User: An antibody facing a small domain's exposed strands and loops must cover hydrophobic side chains while satisfying the charges and backbone groups among them. How does that play out for a UPF0033 domain-containing protein from Alphaproteobacteria?

Target: MENTPNGLLDAQGLKCPLPVLRARKSIRSIEIGAMLTVLATDPAAPDDFKAFCDQAGHELISSKDVDGVITITLRRGR

Starting antibody Fv: VH: QVQLKESGPGLVAPSQSLSITCTVSGFSLSAEFFHWVRQPPGKGLEWLGVIIVDDIIIYNSALMSRVSISKDNSKSQVFLKMKSLQTDDTAMYYCARDLRIKGKPQFNMAYWGQGTSVTVSS VL: QAVVTQESALTTSPGETVTLTCRSSTGAVTDADNVNWVQEKPDHLFTGLIGGRSSRVPGVPARFSGSLIGDKAALTITGAQTEDEAIYFCALLLGNQWVFGGGTKLTVL

Computed backbone of the complex, before any changes:
């Protein structure tokens, strides 16, 4: 059972378009099939990341808002 | 007051596996980030990985084929497992909790356990 | 294979201001980077001091502060005290990897 090289991006405090721009760079450093977890506080982030995943060929796994911290998990598709 | 206490086997033979338990008191584990870090004798610190939200784990890429991190929220425990131990895996092993302020993770290894010594020797 | 470099040793005196630095082999440390400063005292007593960029851990004395100096992260102790004699590690989040420096042994005489 091999561990997948997942990634983590701290985008707290960043406003559109910065969270997605940082994620576009970060996702290149993980393998296809691995997950990137993004922490964001911009309310636009869930919609922005859905659009990013659709355009870039990634899979949006989840988006959860707990006390103003939005945890977005996506899987690299290409 | 945050308390973390590591518990491990002490002595392990080469090629065998290591299991270390970090017991956390005074806090709920559910959303907290927990790091594992080791320090070989007379050397600096090496980060092994972190368990974050939804039990997603980020591993040290150099070690990820041999390391497994998990937790059990109901027991307030975080686990480190390593396989295929060699003598250079001899170290003090620490768990550390990342700081949260008003629910926001600070990316700050603020609270450390006392560490547990692991010696890999035949 | 990123390397994080710190001074191996520094000496200061009580009441003096001392600055420790933390350099990345991959480029400049910027205000977008996550930096940790951790203190090791005898016997293997580790305490976080500064996290994120410059946020002080609650309970850490105000004399400890984090900053950027040029292309490096810095820990400044303003008015060093004898109990500050310790080994200080920095860690940088480079990509998705926390990379520790080699540690600075601070002597307070």
């Amino acid at each position: 059972m091999e561990n997948t090289p997942n990634g983590l991006l701290d985008a707290q405090g960043l406003k559109c378009p910065l969270p997605v721009l940082r994620a576009r760079k970060s996702i290149r450093s993980i393998e296809i099939g691995a997950m990137l977890t993004v922490l964001a506080t911009d309310p636009a982030a869930p919609d922005d990341f859905k659009a990013f995943c659709d355009q870039a060929g990634h899979e949006l796994i989840s988006s959860k808002d707990v006390d103003g911290v939005i945890t977005i998990t996506l899987r690299r598709g290409r | 007051q945050v308390q973390l206490k590591e518990s491990g086997p002490g002595l392990v033979a080469p090629s065998q596996s290591l299991s270390i338990t970090c017991t956390v008191s005074g806090f709920s584990l559910s959303a907290e980030f927990f790091h594992w870090v080791r320090q070989p004798p007379g050397k600096g610190l090496e980060w092994l990985g972190v368990i974050i939200v939804d039990d997603i784990i980020i591993y040290n890429s150099a070690l990820m084929s041999r390391v497994s991190i998990s937790k059990d929220n109901s027991k307030s425990q975080v686990f480190l497992k390593m396989k295929s131990l060699q003598t250079d895996d001899t170290a003090m092993y620490y768990c550390a909790r990342d700081l949260r302020i008003k629910g926001k993770p600070q990316f700050n290894m603020a609270y450390w356990g006392q560490g547990t010594s692991v010696t890999v020797s035949s | 294979q990123a390397v994080v470099t710190q001074e191996s040793a520094l000496t200061t005196s009580p009441g003096e201001t001392v600055t420790l630095t933390c350099r990345s082999s991959t480029g400049a440390v910027t205000d977008a980077d996550n930096v940790n400063w951790v203190q090791e005292k005898p016997d293997h007593l580790f305490t976080g001091l500064i996290g994120g960029r410059s946020s002080r851990v609650p309970g850490v004395p105000a004399r400890f502060s984090g900053s950027l100096i040029g292309d490096k992260a810095a820990l400044t102790i303003t008015g060093a005290q004898t109990e500050d004699e310790a080994i200080y590690f920095c860690a940088l989040l480079l990509g998705n990897q926390w990379v520790f420096g080699g540690g600075t042994k601070l002597t307070v005489l």

Advisor: The structures and outcomes that address this all come from comparing computed models, not from measurement. Numbering runs sequentially along each chain, and each mutant is built on and judged against the incumbent, the best design so far.

User: What does heavy-chain I57Y+Y59Q do?

Advisor: Predicted affinity decreases. In the starting design, heavy-chain I57 hydrogen-bonds through its backbone to target N6, and heavy-chain Y59 rests against target N3. The mutant cannot be placed reliably, so the cause is unclear.

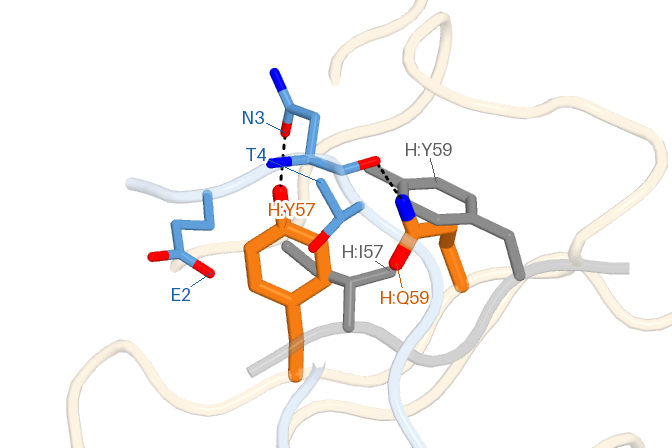
Heavy-chain I57Y+Y59Q near target E2, N3 and T4, with old side chains gray, new ones orange and target residues blue. In every panel, a dashed line is a polar contact in that particular model; the text follows the consensus of the predictions, so the two can differ.

User: And heavy-chain Y59R+P105I?

Advisor: Predicted affinity is essentially unchanged, and the incumbent stays. The arginine only grazes target E2 and N3, and two framework hydrogen bonds to N3 disappear. The isoleucine keeps proline's backbone bond to target Q12 and its contact with V69, but not its packing against Q12 and L39. A new bond from heavy-chain R100 to the target V66 backbone may compensate.

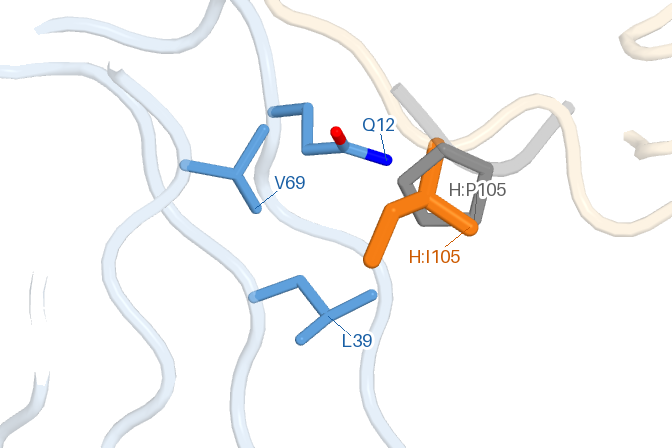
Heavy-chain P105I beside target Q12, L39 and V69.

User: What about heavy-chain I56N+P105N?

Advisor: This mutant is predicted to bind much more weakly and has no dependable pose. Heavy-chain I56 originally lies against target T73, and heavy-chain P105 against target Q12, L39 and V69. Polar amides may suit these packing sites poorly, though neither mutation is isolated.

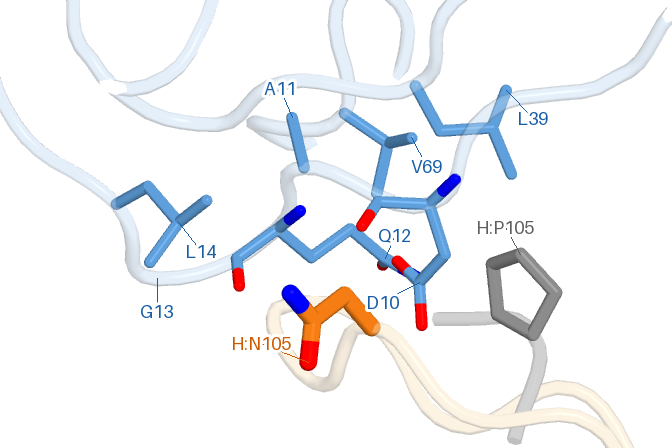
Heavy-chain P105N, laid onto the earlier pose, near target Q12, L39 and V69.

User: How does heavy-chain I58V+D98T fare?

Advisor: The modelled interface deteriorates, leaving the placement uncertain. Heavy-chain I58 covers target N6, G7 and L8, while heavy-chain D98 has no consistent contact. Valine's shorter reach or a change within CDR-H3 could be responsible.

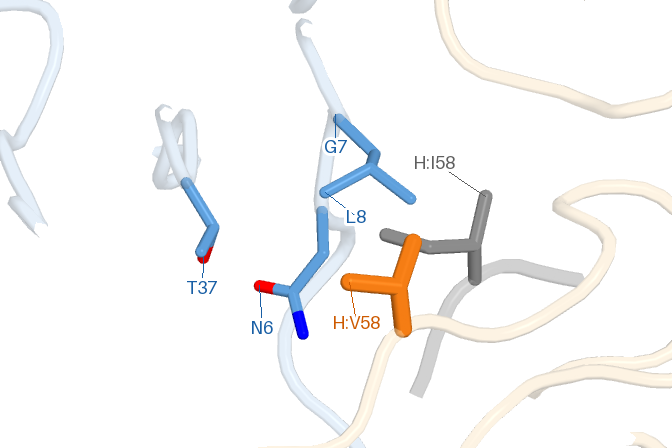
Heavy-chain I58V near target N6, G7, L8 and T37.

User: What happens with heavy-chain D54E?

Advisor: It is predicted to bind more weakly. The aspartate forms a salt bridge with target K64, whereas the mutant yields no trustworthy pose. Since charge is preserved, the extra length probably matters.

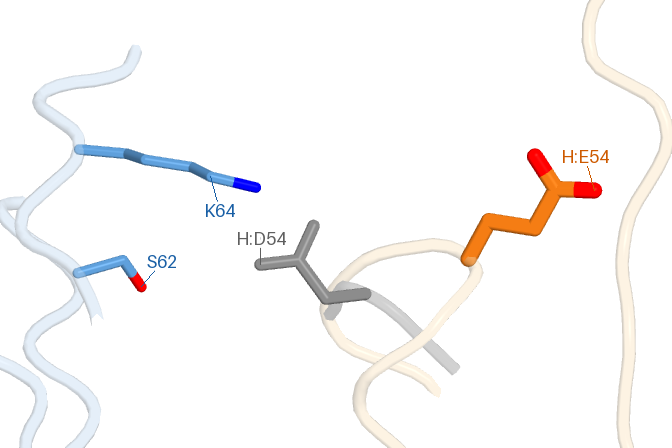
Heavy-chain D54E beside target S62 and K64.

User: And heavy-chain I58E?

Advisor: Predicted affinity decreases sharply, with no reliable placement. Isoleucine's spot against target N6, G7 and L8 offers no positive partner, so burying a carboxylate there is probably costly.

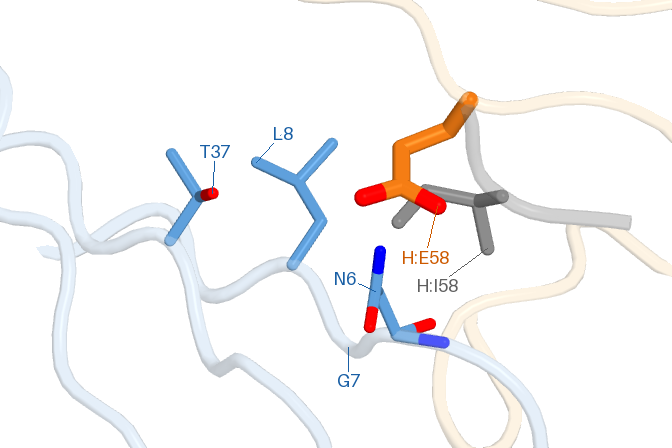
Heavy-chain I58E near target N6, G7, L8 and T37.

User: What does heavy-chain M109F do?

Advisor: The modelled interface improves, and this mutant becomes the incumbent. Neither side chain steadily touches the target, so the ring presumably acts indirectly, perhaps by repositioning the loops. Heavy-chain A31 now meets target V66, heavy-chain Q106 hydrogen-bonds to target Q12, and light-chain L93 reaches target L8, while heavy-chain F107 leaves target L8 and L39.

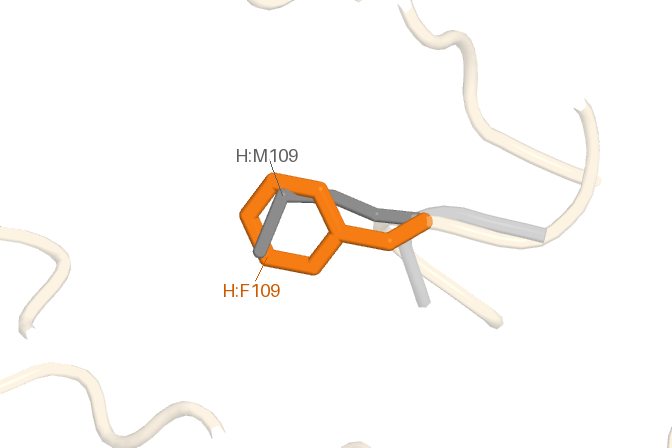
Heavy-chain M109F, with the old binder laid onto the new pose and no target residue close enough to draw.

User: How about heavy-chain V53S+I56V?

Advisor: It is predicted to bind far more weakly. The serine loses the original valine's packing against target K64 and T71. Heavy-chain I56 contacts target N6, M35 and T73, but its replacement only brushes T37 and T73. The pose shifts and contacts with target V66 vanish, suggesting that together the mutations remove too much nonpolar support.

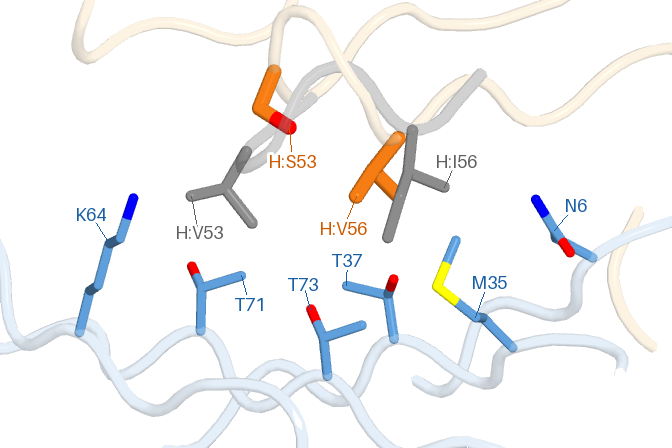
Heavy-chain V53S+I56V near target M35, T37, K64, T71 and T73.

User: What about heavy-chain N108A + light-chain N96H?

Advisor: Predicted affinity increases greatly, and both mutations join the incumbent. Light-chain N96 touches target G7 and bonds to the N6 backbone. The histidine instead lies against target G7, S26 and I30, hydrogen-bonding to S29 and the L8 backbone. A ring that both packs and bonds plausibly suits this mixed patch. Heavy-chain position 108 makes no steady contact either way, but may still contribute.

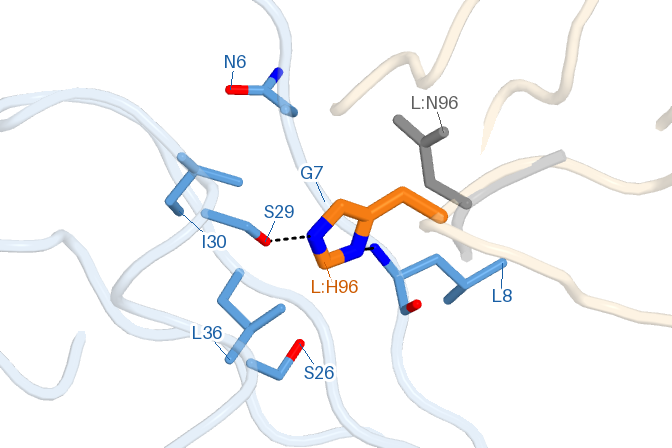
Light-chain N96H among target G7, L8, S26, S29 and I30.

User: And light-chain N34S?

Advisor: The modelled interface deteriorates markedly. Serine, like asparagine, touches and hydrogen-bonds to target D10, so the local contacts do not explain it. Elsewhere, heavy-chain P105 loses its packing against target Q12, and light-chain L93 leaves target D10.

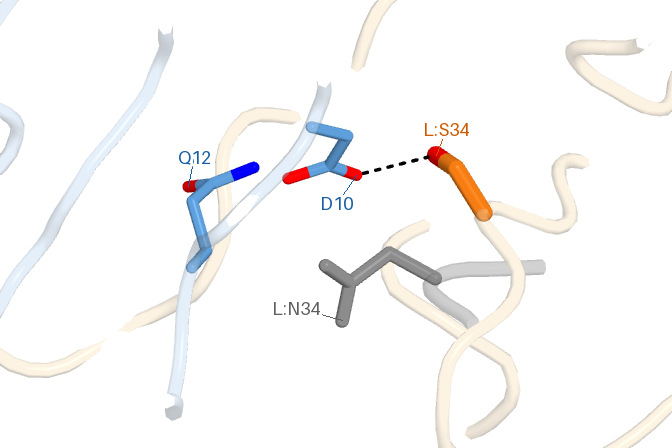
Light-chain N34S beside target D10 and Q12.

User: How does heavy-chain I58Y + light-chain H96I fare?

Advisor: Predicted affinity decreases steeply, and the pose is unresolved. Isoleucine cannot reproduce histidine's side-chain hydrogen bonds to target L8 and S29, and tyrosine may crowd target N6 and L8, where heavy-chain I58 sits. Either could matter.

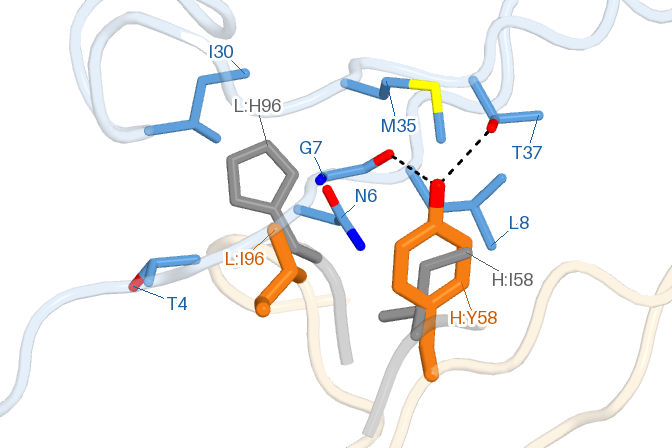
Heavy-chain I58Y + light-chain H96I near target N6, G7, L8 and I30.

User: What does light-chain L93F do?

Advisor: This mutant is predicted to bind much more weakly. Leucine lies along target L8, L9 and D10, but phenylalanine keeps only L8, and heavy-chain Q106 loses its backbone bond to target Q12. The larger, rigid ring probably fits this stretch poorly.

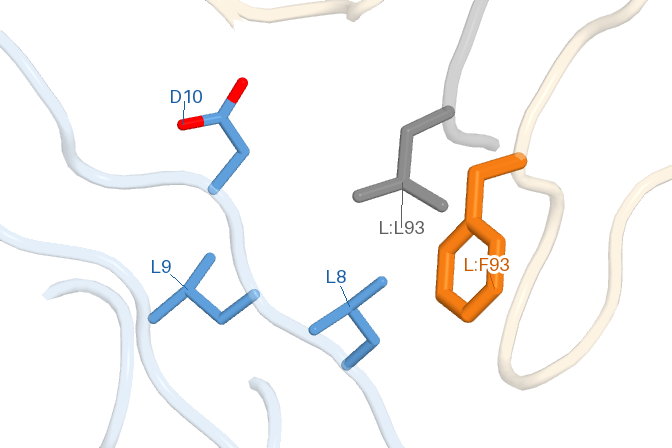
Light-chain L93F beside target L8, L9 and D10.

User: And heavy-chain R100N + light-chain V29I?

Advisor: There is a large decrease in predicted affinity. Arginine spans target V66 and V69, while the shorter asparagine reaches only V69. That loss is a plausible cause, though light-chain position 29, without steady contact before or after, could act indirectly.

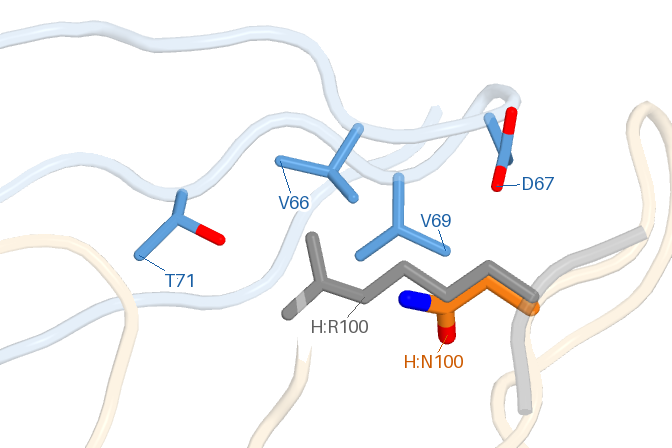
Heavy-chain R100N near target V66, D67, V69 and T71.

User: What about heavy-chain I56V+R100N?

Advisor: The modelled interface deteriorates badly. The valine trades isoleucine's contact with target T73 for N6 and M35, and the asparagine again misses target V66. The recurrence casts suspicion on heavy-chain R100N without isolating it.

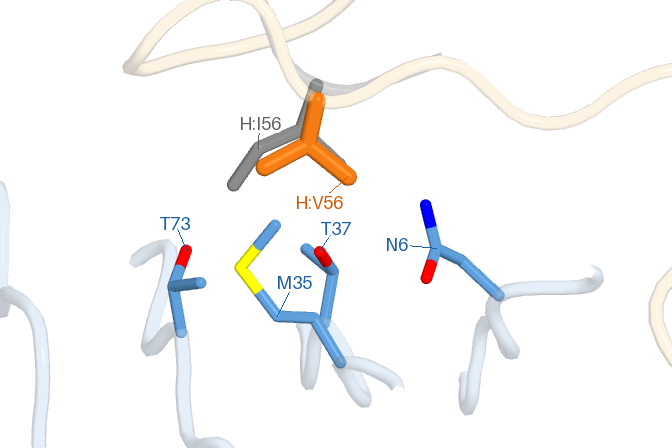
Heavy-chain I56V near target N6, M35, T37 and T73.

User: And heavy-chain I56V + light-chain N34S?

Advisor: The pair is predicted to bind more tightly and becomes the incumbent. Heavy-chain position 56 moves from target T73 to M35, while the serine keeps the bond to target D10. Light-chain N34S alone is strongly unfavorable and loses the same contacts elsewhere, so valine evidently helps alongside serine. The contacts do not fully explain this reversal, and valine alone is untested.

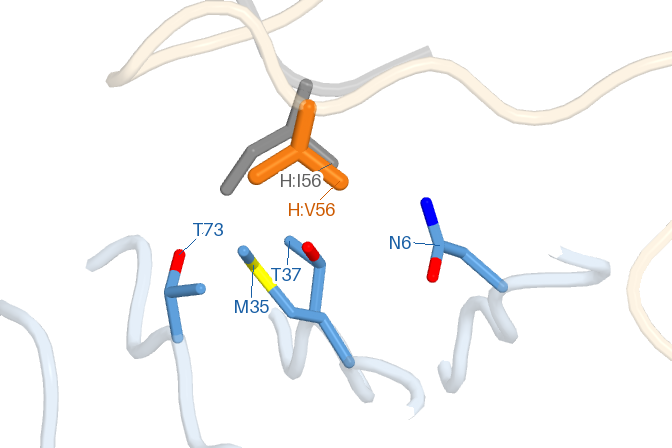
Heavy-chain I56V beside target N6, M35, T37 and T73.

User: What happens with heavy-chain D54E+Q106H?

Advisor: Predicted affinity decreases substantially. Glutamate retains the hydrogen bond to target S62 and adds a salt bridge with K64, while histidine retains the backbone bond to target Q12 and adds packing against L39. These gains do not explain the result, though it agrees with heavy-chain D54E being unfavorable alone.

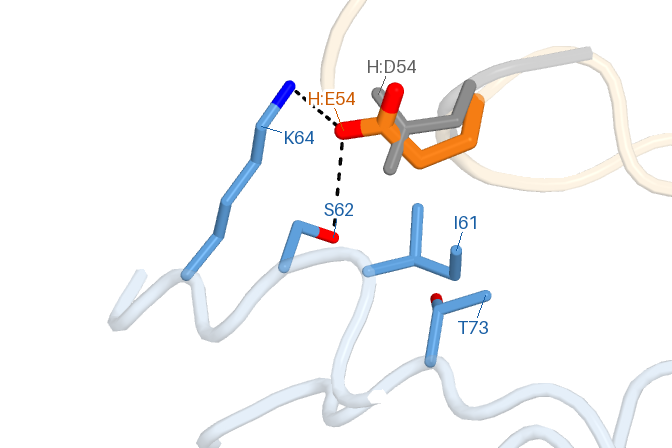
Heavy-chain D54E near target I61, S62, K64 and T73.

User: How about heavy-chain I57F+P105R?

Advisor: It is predicted to bind far more weakly. Phenylalanine preserves the backbone bond to target N6. Where proline only skims target Q12, arginine packs against it and forms a salt bridge with target D10. The contacts show no clear cause, but losing proline's rigidity or adding aromatic bulk might outweigh the new charge pair.

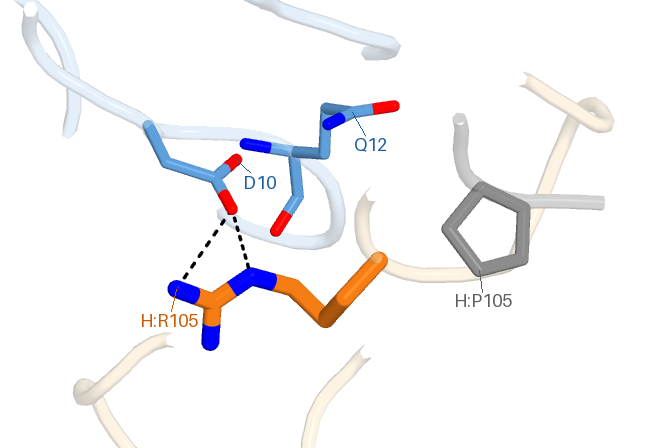
Heavy-chain P105R beside target D10 and Q12.

User: Which design is best overall?

Advisor: It carries heavy-chain I56V+N108A+M109F and light-chain N34S+N96H. It is predicted to bind far more tightly than the starting design, with a confidently modelled interface.

Its sequence: VH: QVQLKESGPGLVAPSQSLSITCTVSGFSLSAEFFHWVRQPPGKGLEWLGVIIVDDVIIYNSALMSRVSISKDNSKSQVFLKMKSLQTDDTAMYYCARDLRIKGKPQFAFAYWGQGTSVTVSS VL: QAVVTQESALTTSPGETVTLTCRSSTGAVTDADSVNWVQEKPDHLFTGLIGGRSSRVPGVPARFSGSLIGDKAALTITGAQTEDEAIYFCALLLGHQWVFGGGTKLTVL

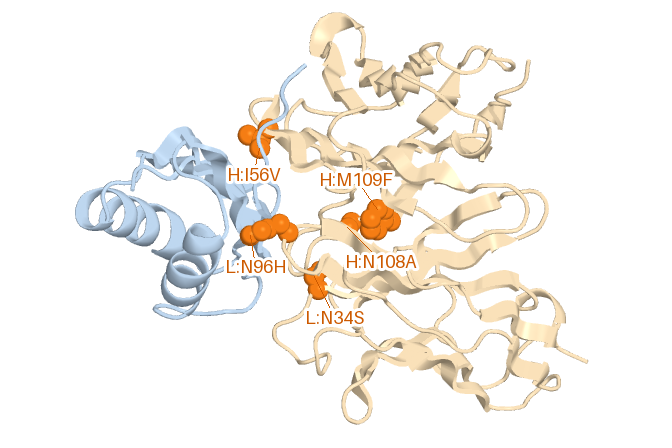
The whole final complex, with the target pale blue, the binder pale orange and side chains differing from the start as orange spheres.

User: What does this target want from a binder?

Advisor: The predictions favor nonpolar cover for its strands: heavy-chain F33, I52, V53, V56 and I58 over target L8, M35, T37, L39 and T71, light-chain L93 against target L8, and the long heavy-chain R100 across target V66 and V69.

Around these, they favor well-sized polar partners: light-chain H96 for target S29 and the L8 backbone, a short acid at heavy-chain 54 near target S62 and K64, and light-chain S34 at target D10 when paired with heavy-chain V56. Backbone bonds hold target N3, N6 and Q12, and heavy-chain F109 appears to help indirectly.

They disfavor glutamate at heavy-chain 54 or 58 and phenylalanine at light-chain 93. Paired mutations also caution against small polar residues at heavy-chain 53, 56 and 100. An added salt bridge does not guarantee higher predicted affinity, and a mutation unfavorable alone can belong to a favorable pair.